Exploring a minibinder against a HEPN domain-containing protein

The surface this binder covers is a largely helical patch on a HEPN domain-containing protein from Pseudomonadota, where hydrophobic side chains mix with charged ones. The binder has 71 residues and three helices. All structures and binding effects here, however believable, come from computation and have not been measured.

Target sequence: MSEPAHIGPDVDAWLLGYMRNIADEAKRRGVDGFSFGHAQKIVNIYLKSIFVCGEHYRHPLVVQLHPPLDRQLFLGLKTHLRKNKAAYPAVAAAFTKAQKVNSSWTSFTEADYISHIAAIQALMVGRPLYEAEEHWSL

Starting binder sequence: MIREYFEKQIEKLFKELASAKTLKDIRKIIKKLSVLVNALEKLEASDPKSREYLRERAPFLIKEVAAFLDA

In silico complex, binder last:
């Protein structure tokens, strides 16, 4: 089995588990203010650097990896969904709702992260999730 | 080699991240990683040599990730 097979078969659950482990480690070290949002950035950037930028970028598990969530991505997605609201009314509504609850990735809870990822997954049906970064602004 | 430069810097920053003690330092490292990884992605899309190099290195990097993730 190739190295991408070490990504769990339920990629979302595997990623969330890893992010929890990173957040727990930060807590054990006494890093005050470390959030699930920081954990997702670390994990998602790391996996992007080796899988998404790697030879196996089309592997069925790698295409399900999450894009790193940050302010620039949210700005780009907001713009895209505003301009294309007629094509993605449910996605635009879900993203707007998630953003209204918490738009600051540096303070995300796991629930905040899940709601934003769900909107991105709905936008990217049939496409690798990392292609959502084509909307990343500036 | 441009890919080797990015890989070395990314590895260095992840080692620094593993030792970081404060949120301030972690945020700085995350920002540097984001910049490096985004730059590498753009160079890979525009530079066939970088894409070929990444393909050759991917199995090794994947093994490193799997070991790190299981630790």
């Amino acid at each position: 089995m190739s190295e991408p097979a070490h990504i769990g078969p339920d990629v979302d659950a595997w990623l969330l588990g890893y992010m929890r482990n990173i957040a727990d480690e930060a807590k054990r070290r006494g890093v005050d203010g470390f959030s699930f949002g920081h954990a997702q950035k670390i994990v998602n950037i790391y996996l992007k650097s080796i899988f998404v930028c790697g030879e196996h970028y089309r592997h069925p598990l790698v295409v399900q990896l999450h894009p790193p969530l940050d302010r620039q991505l949210f700005l780009g997605l907001k713009t895209h969904l505003r301009k294309n609201k007629a094509a993605y009314p449910a996605v635009a509504a879900a993203f707007t709702k998630a953003q209204k609850v918490n738009s600051s990735w540096t303070s995300f809870t796991e629930a905040d992260y899940i709601s934003h990822i769900a909107a991105i997954q709905a936008l990217m049906v049939g496409r690798p999730l990392y292609e959502a970064e084509e909307h990343w602004s500036l | 080699m441009i890919r080797e430069y990015f890989e070395k810097q990314i590895e260095k920053l992840f080692k620094e991240l593993a030792s970081a003690k404060t949120l301030k330092d972690i945020r700085k490292i995350i920002k540097k990683l984001s910049v490096l990884v985004n730059a590498l992605e753009k160079l890979e899309a525009s530079d066939p040599k970088s894409r070929e190099y990444l393909r050759e290195r991917a199995p090794f990097l994947i093994k490193e990730v799997a070991a790190f993730l299981d630790a």

The binder's first helix lays Phe14 and Leu17 against the target's Ile42, Ile45 and Tyr46. Its second runs from Leu23, beside target Phe34, to Glu41, beside target Lys48 and Cys53. Each trial is compared with the baseline, meaning the best design so far. Swapped residues always belong to the binder.

1. Swapping Leu23 to Ile, Leu61 to Glu and Val65 to Ala is predicted to make the binder far less sticky toward the target. Leu23 normally rests against target Gly33, Phe34 and His38, while the other two, in the third helix, have no lasting hold on the target. The variant cannot be placed reliably. Isoleucine may fit poorly, or losing hydrophobic bulk in the third helix may loosen the fold.

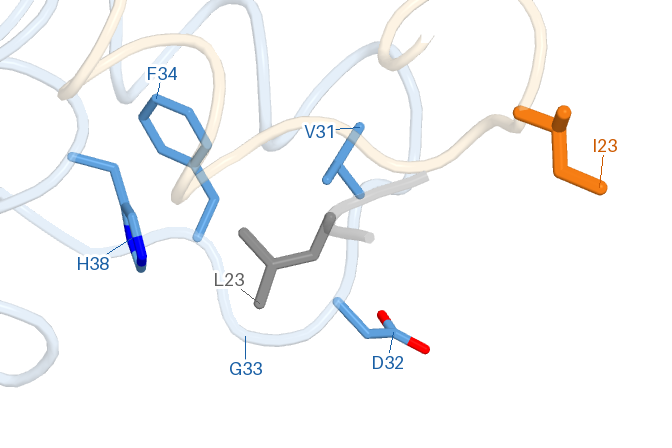
Leu23 to Ile, overlaid on the earlier pose near target Gly33, Phe34 and His38, with the old side chain gray, the new one orange and target residues blue. These views use one predicted model apiece and draw its polar contacts as dashes; the description keeps to bonds found in a majority of the models.

2. Predicted binding after Ile10 to Lys, Pro59 to Lys and Leu69 to Trp is much weaker. Only Ile10, in the first helix, reaches the target, grazing Ser49, and the variant has no dependable pose. A charge at position 10 or a bulky ring at 69 could disturb packing between the binder's helices, but the effects cannot be separated.

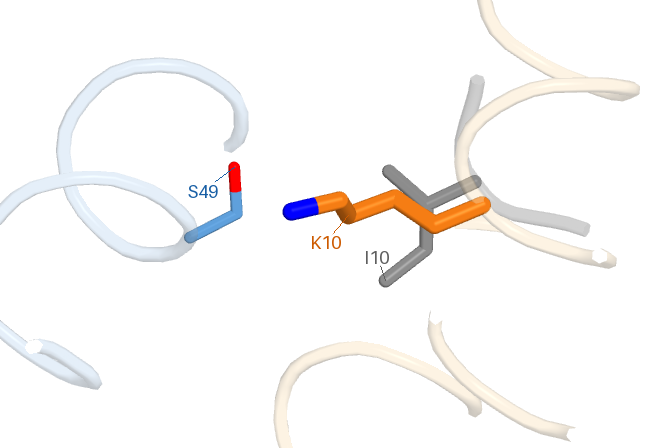
Ile10 to Lys, with target Ser49.

3. According to the prediction, the Glu64 to Met variant binds much worse than the baseline. Neither side chain at this third-helix position keeps contact with the target, and binder Ser46 actually gains a contact with target Tyr57. The contacts do not explain the loss.

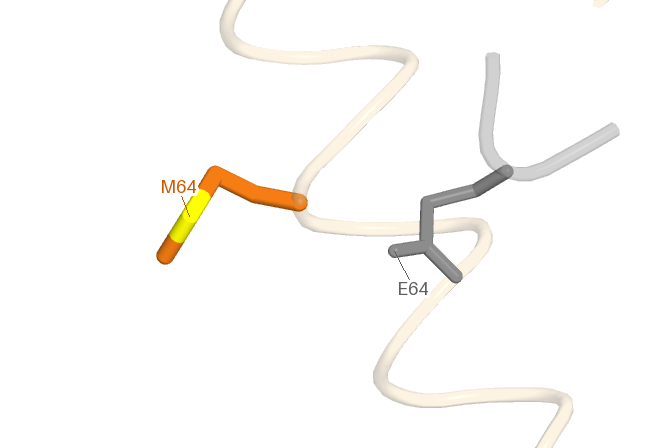
Glu64 to Met, with the old binder overlaid on the new pose and no target residue near enough to draw.

4. With Ser19 to Lys, Lys21 to Glu and Phe68 to Pro, modelled recognition of the target is far poorer. Ser19 and Lys21, around the turn after the first helix, only brush target Arg29 and Val31, and Phe68 has no regular target partner. No clear binding arrangement emerges. Proline is a plausible cause, since it removes an aromatic ring and interrupts the third helix's backbone hydrogen bonding.

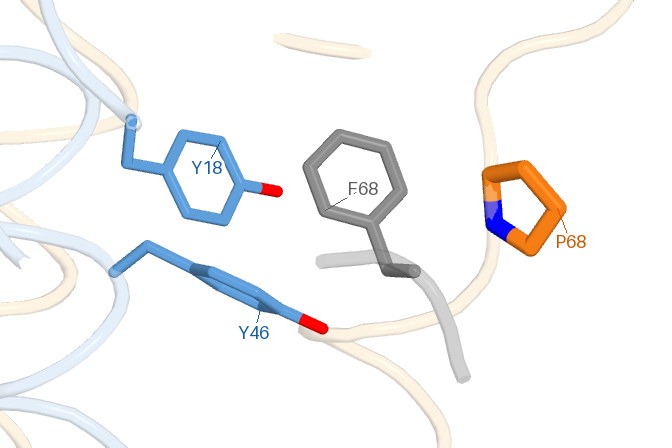
Phe68 to Pro, overlaid on the earlier pose near target Tyr18 and Tyr46.

5. If the binder takes Ala20 to Glu, Leu33 to Ser and Ala58 to Ser, it is expected to bind much less strongly. Ala20, in a loop, skims target Arg29, Leu33 in the second helix skims target Ile45, and Ala58 makes no consistent contact. The variant's placement is uncertain. All three swaps add polarity, and serine favors helices less than leucine or alanine, so the fold may suffer.

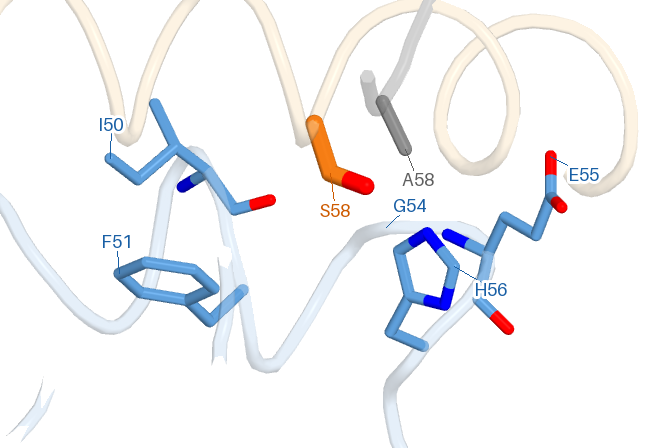
Ala58 to Ser, overlaid on the earlier pose near target Ile50, Phe51 and Gly54 through His56.

6. Swapping Ala18 to Gln, Ile26 to Met and Leu61 to Tyr leaves the binder far less sticky in the model. Gln18 preserves the backbone hydrogen bond to target Arg29, Met26 still meets target Val31 and Phe34, and position 61 stays out of the interface. The pose moves, however, perhaps to accommodate the new side chains. Keeping the same partners does not guarantee the same fit.

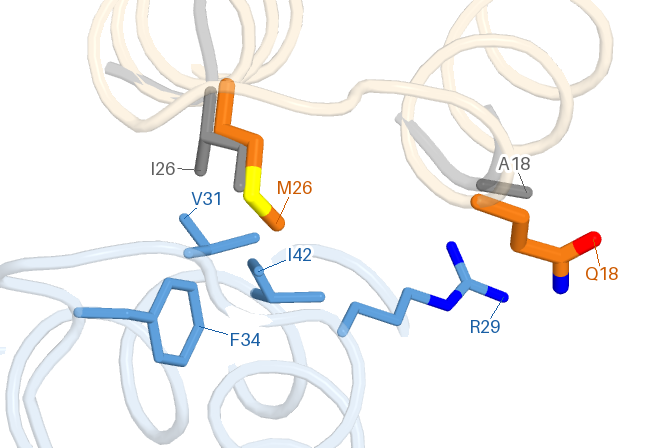
Ile26 to Met and Ala18 to Gln, with target Arg29, Val31, Phe34 and Ile42.

7. Computed binding after Leu33 to Ala, Glu44 to Asp and Val65 to Phe is much weaker. Position 33 still grazes target Ile45, the shorter Asp44 loses a faint touch on target Cys53, and position 65 remains unengaged. These small differences hardly explain the drop. Shrinking one hydrophobic side chain while enlarging another may upset the binder's interior.

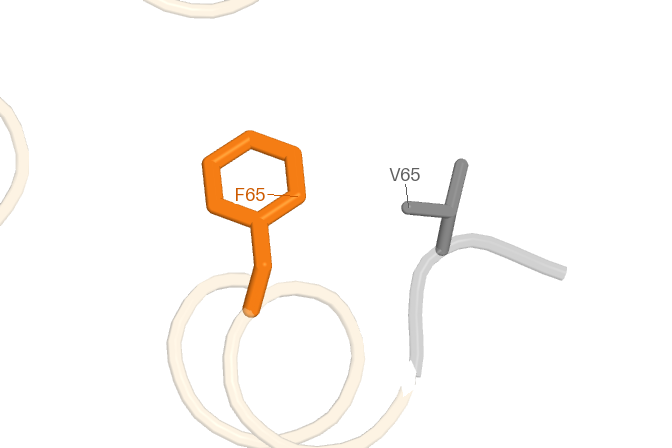
Val65 to Phe, with the old binder overlaid on the new pose and no target residue in range.

8. The prediction has the Asn38 to Pro variant binding far worse than the baseline. Asn38 hydrogen-bonds to target Lys48 from within the second helix, and the variant finds no convincing pose. Proline cannot supply that side-chain bond and probably also distorts the helix carrying most of the interface.

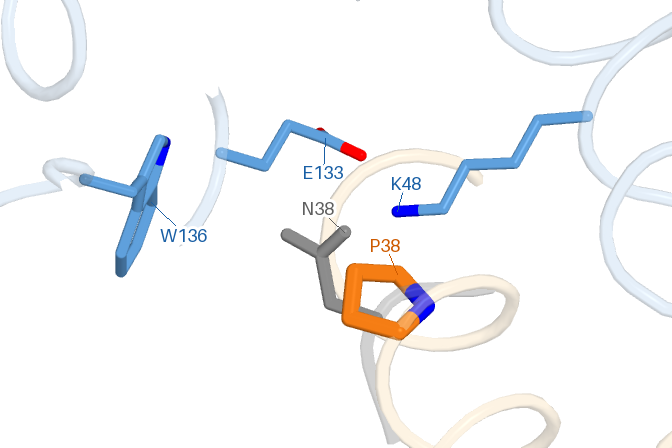
Asn38 to Pro, with target Lys48, Glu133 and Trp136.

9. In the variant with Thr22 to Ala, Glu56 to Leu and Leu61 to Val, predicted recognition is much poorer. Thr22 lightly meets target Val31, the others have no stable contact, and the variant cannot be positioned with confidence. Threonine just before a helix often caps it, so losing Thr22 could unsettle the second helix, though the third-helix swaps are equally suspect.

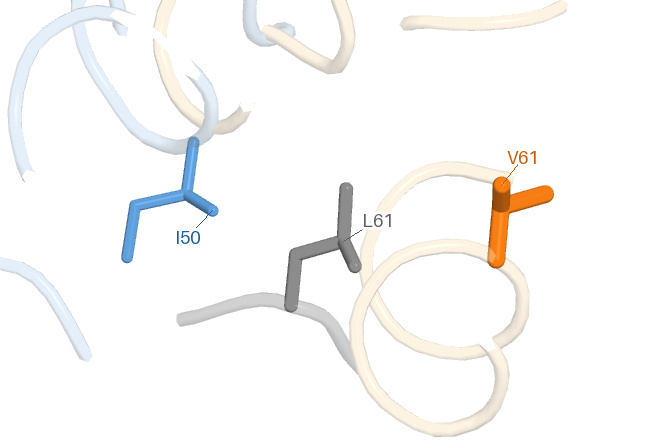
Leu61 to Val, overlaid on the earlier pose near target Ile50.

10. If the binder takes Glu41 to His, it is expected to bind more strongly. Glu41, in the second helix, forms a salt bridge with target Lys48 but also sits near the negative target Glu133. Histidine gives up the bridge, keeps contact with Lys48 and Cys53, and adds target Val52. Binder Ser34 also gains a hydrogen bond to target Lys41. A mostly neutral ring probably helps by easing repulsion and covering more nonpolar surface. This variant becomes the baseline.

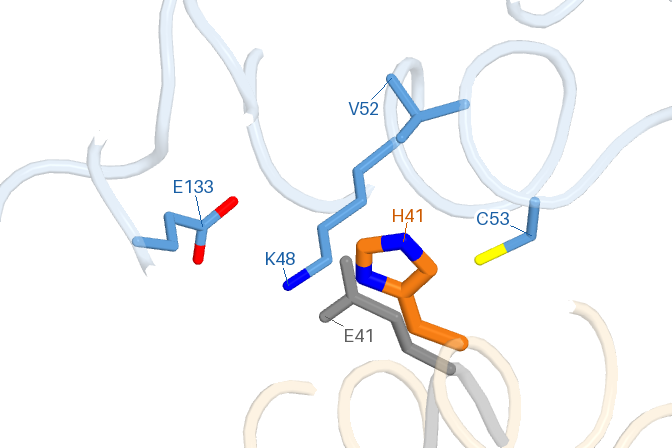
Glu41 to His, with target Lys48, Val52, Cys53 and Glu133.

11. Swapping Met1 to Ser makes the binder about as sticky as before in the model. Neither residue at the chain's tip engages the target. A new contact between binder Asn38 and target Trp136 brings no clear benefit, and the swap is not kept.

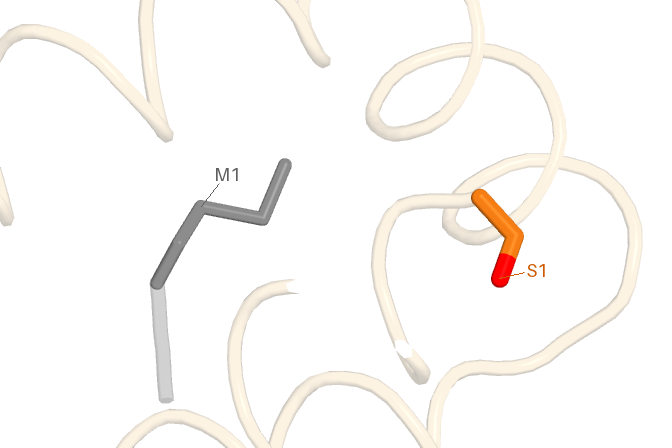
Met1 to Ser, with the old binder overlaid on the new pose and no target residue nearby.

12. Predicted binding after Arg3 to Trp, Leu61 to Val and Ile62 to Val is much weaker. Arg3, early in the first helix, brushes target Cys53. Tryptophan loses that touch, neither third-helix position holds the target before or after, and the pose changes. Two smaller side chains may leave the binder's core underfilled. Every variant altering Leu61 has fared badly, but always with other swaps present.

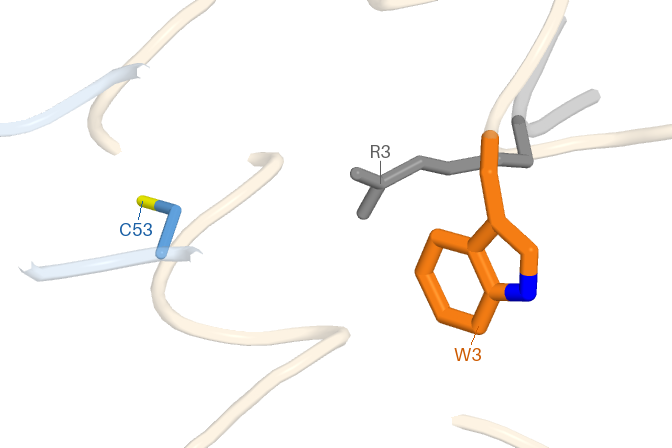
Arg3 to Trp, with target Cys53.

13. According to the prediction, the variant with Lys15 to Glu, Glu44 to Thr and Glu52 to Arg binds better than the baseline. Positions 15 and 52, in the first and third helices, stay off the target, and Thr44 grazes target Cys53 as glutamate did. The contacts offer no explanation, though redistributed surface charge might contribute. No swap can be credited alone, and all three join His41 in the new baseline.

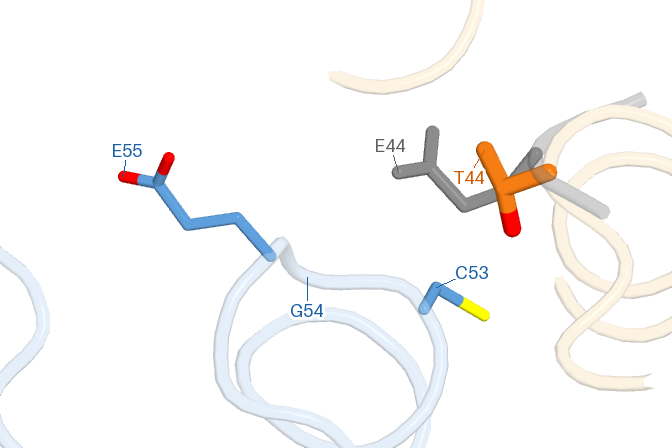
Glu44 to Thr, with target Cys53, Gly54 and Glu55.

14. In the Asp47 to Ser variant, modelled recognition roughly equals the baseline's. This loop position goes from no regular partner to a hydrogen bond with target Glu134. Binder Ala45 now meets target Tyr57, and binder Ser46 lies against target Val52 and hydrogen-bonds to its backbone. Such peripheral bonds may merely replace bonds to water. Asp47 stays.

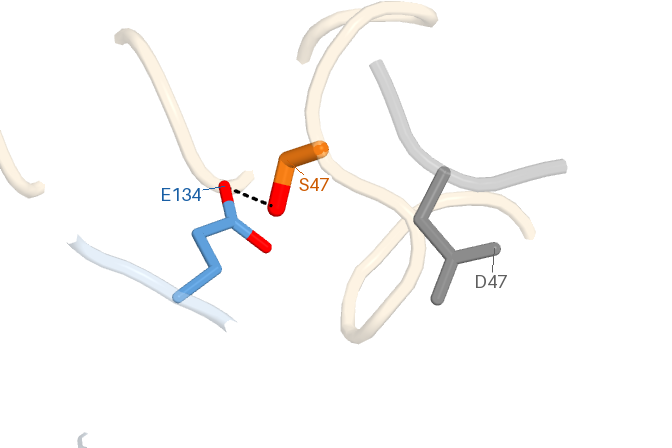
Asp47 to Ser, with the old binder overlaid on the new pose beside target Glu134.

15. If the binder takes Arg27 to Glu, it is expected to bind about as strongly. Arg27, in the second helix, only skims target His38, whereas glutamate settles against it and forms a hydrogen bond. The site appears to tolerate either charge, and Arg27 is retained.

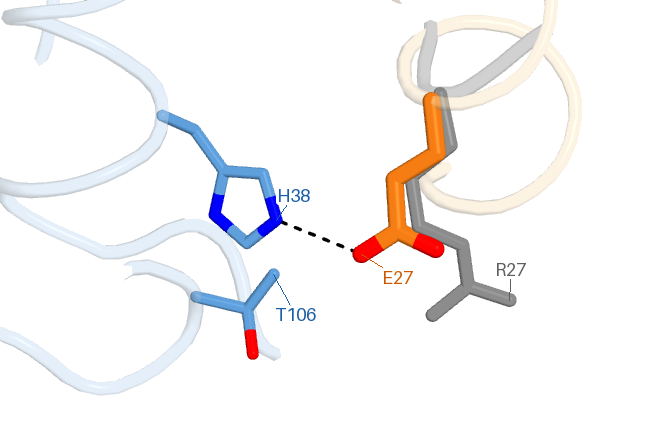
Arg27 to Glu, with target His38 and Thr106.

16. Swapping Ile30 to Val, Val37 to Met and Ser46 to Asp is predicted to make the binder far less sticky. All three are interface residues: Ile30 lies against target Lys41 and Ile42, Val37 against target Ile45, Lys48 and Ser49, and Ser46 against target Tyr57. No trustworthy pose remains. Valine may leave a gap, methionine may crowd a snug site, or aspartate may put a charge where it is unwelcome.

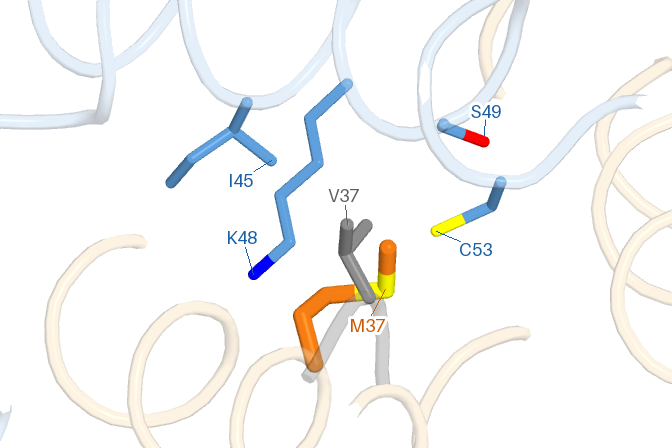
Val37 to Met, with target Ile45, Lys48, Ser49 and Cys53.

17. Computed binding after Phe14 to Lys is weaker. The phenyl ring covers target Ile45 and Tyr46 from the first helix. Lysine keeps Tyr46 and hydrogen-bonds to it, but lets go of Ile45. The bond from binder Ser34 to target Lys41 also disappears, as does the contact between binder His41 and target Val52. A flexible, charged chain seems a poor substitute for a broad hydrophobic face, so Phe14 stays.

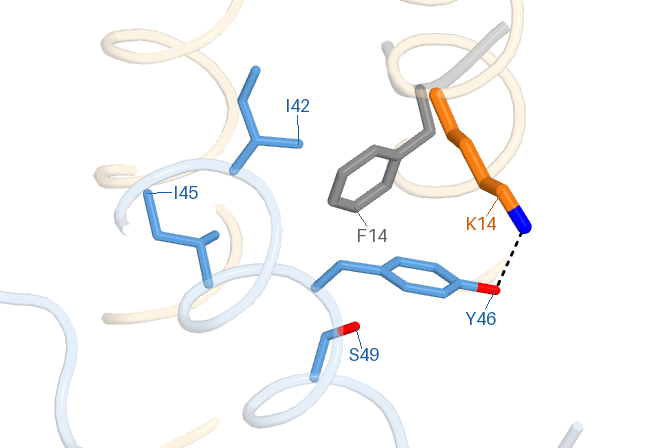
Phe14 to Lys, with target Ile42, Ile45, Tyr46 and Ser49.

18. The prediction has the variant with Met1 to Ser, Lys8 to Glu and Asp70 to Ala binding much like the baseline. None of these positions, all toward the chain's ends, has a lasting target contact before or after. The pose moves without clear gain or loss, and the swaps are not kept.

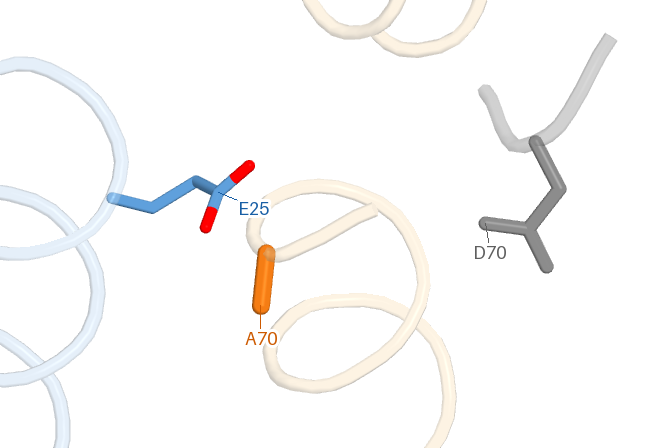
Asp70 to Ala, with the old binder overlaid on the new pose near target Glu25.

The best design overall comes from trial 13 and carries Lys15 to Glu, Glu41 to His, Glu44 to Thr and Glu52 to Arg. It is predicted to bind far better than the starting binder, and its interface is modelled with confidence.

Final binder sequence: MIREYFEKQIEKLFEELASAKTLKDIRKIIKKLSVLVNALHKLTASDPKSRRYLRERAPFLIKEVAAFLDA

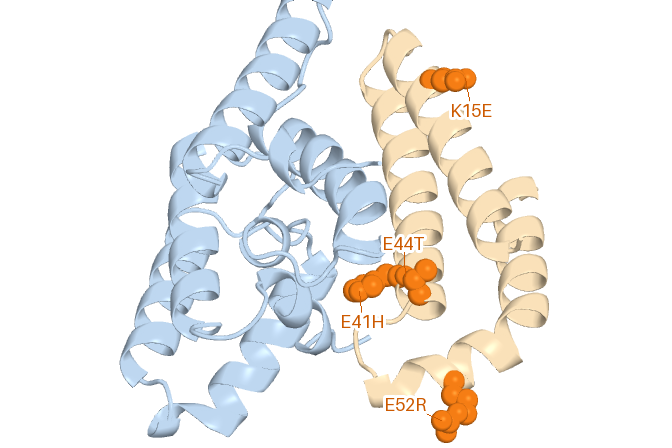
The final complex, with the target pale blue, the binder pale orange and the changed side chains as orange spheres.

For this target, the predictions favor a hydrophobic strip across the binder's first two helices. Binder Phe14 covers target Ile45 and Tyr46, Leu17 and Ile30 meet target Ile42, Leu23 and Ile26 meet target Phe34, and compact Val37 sits by target Ile45 and Ser49. Of these, only Phe14 is tested alone, and its ring is preferred to lysine. Hydrogen bonds accompany the strip, from binder Ser34 to target Lys41, Asn38 to target Lys48, Arg3 to the backbone of target Cys53, and Ala18 to target Arg29 through a backbone bond. At binder position 41, facing target Lys48, Val52 and Cys53 near Glu133, histidine is favored over glutamate.

The predictions argue against proline at binder position 38, methionine at 64 and, less directly, reshaping the hydrophobic residues that probably support the binder's fold. Extra hydrogen bonds from positions 27 and 47 are tolerated but bring no clear predicted gain.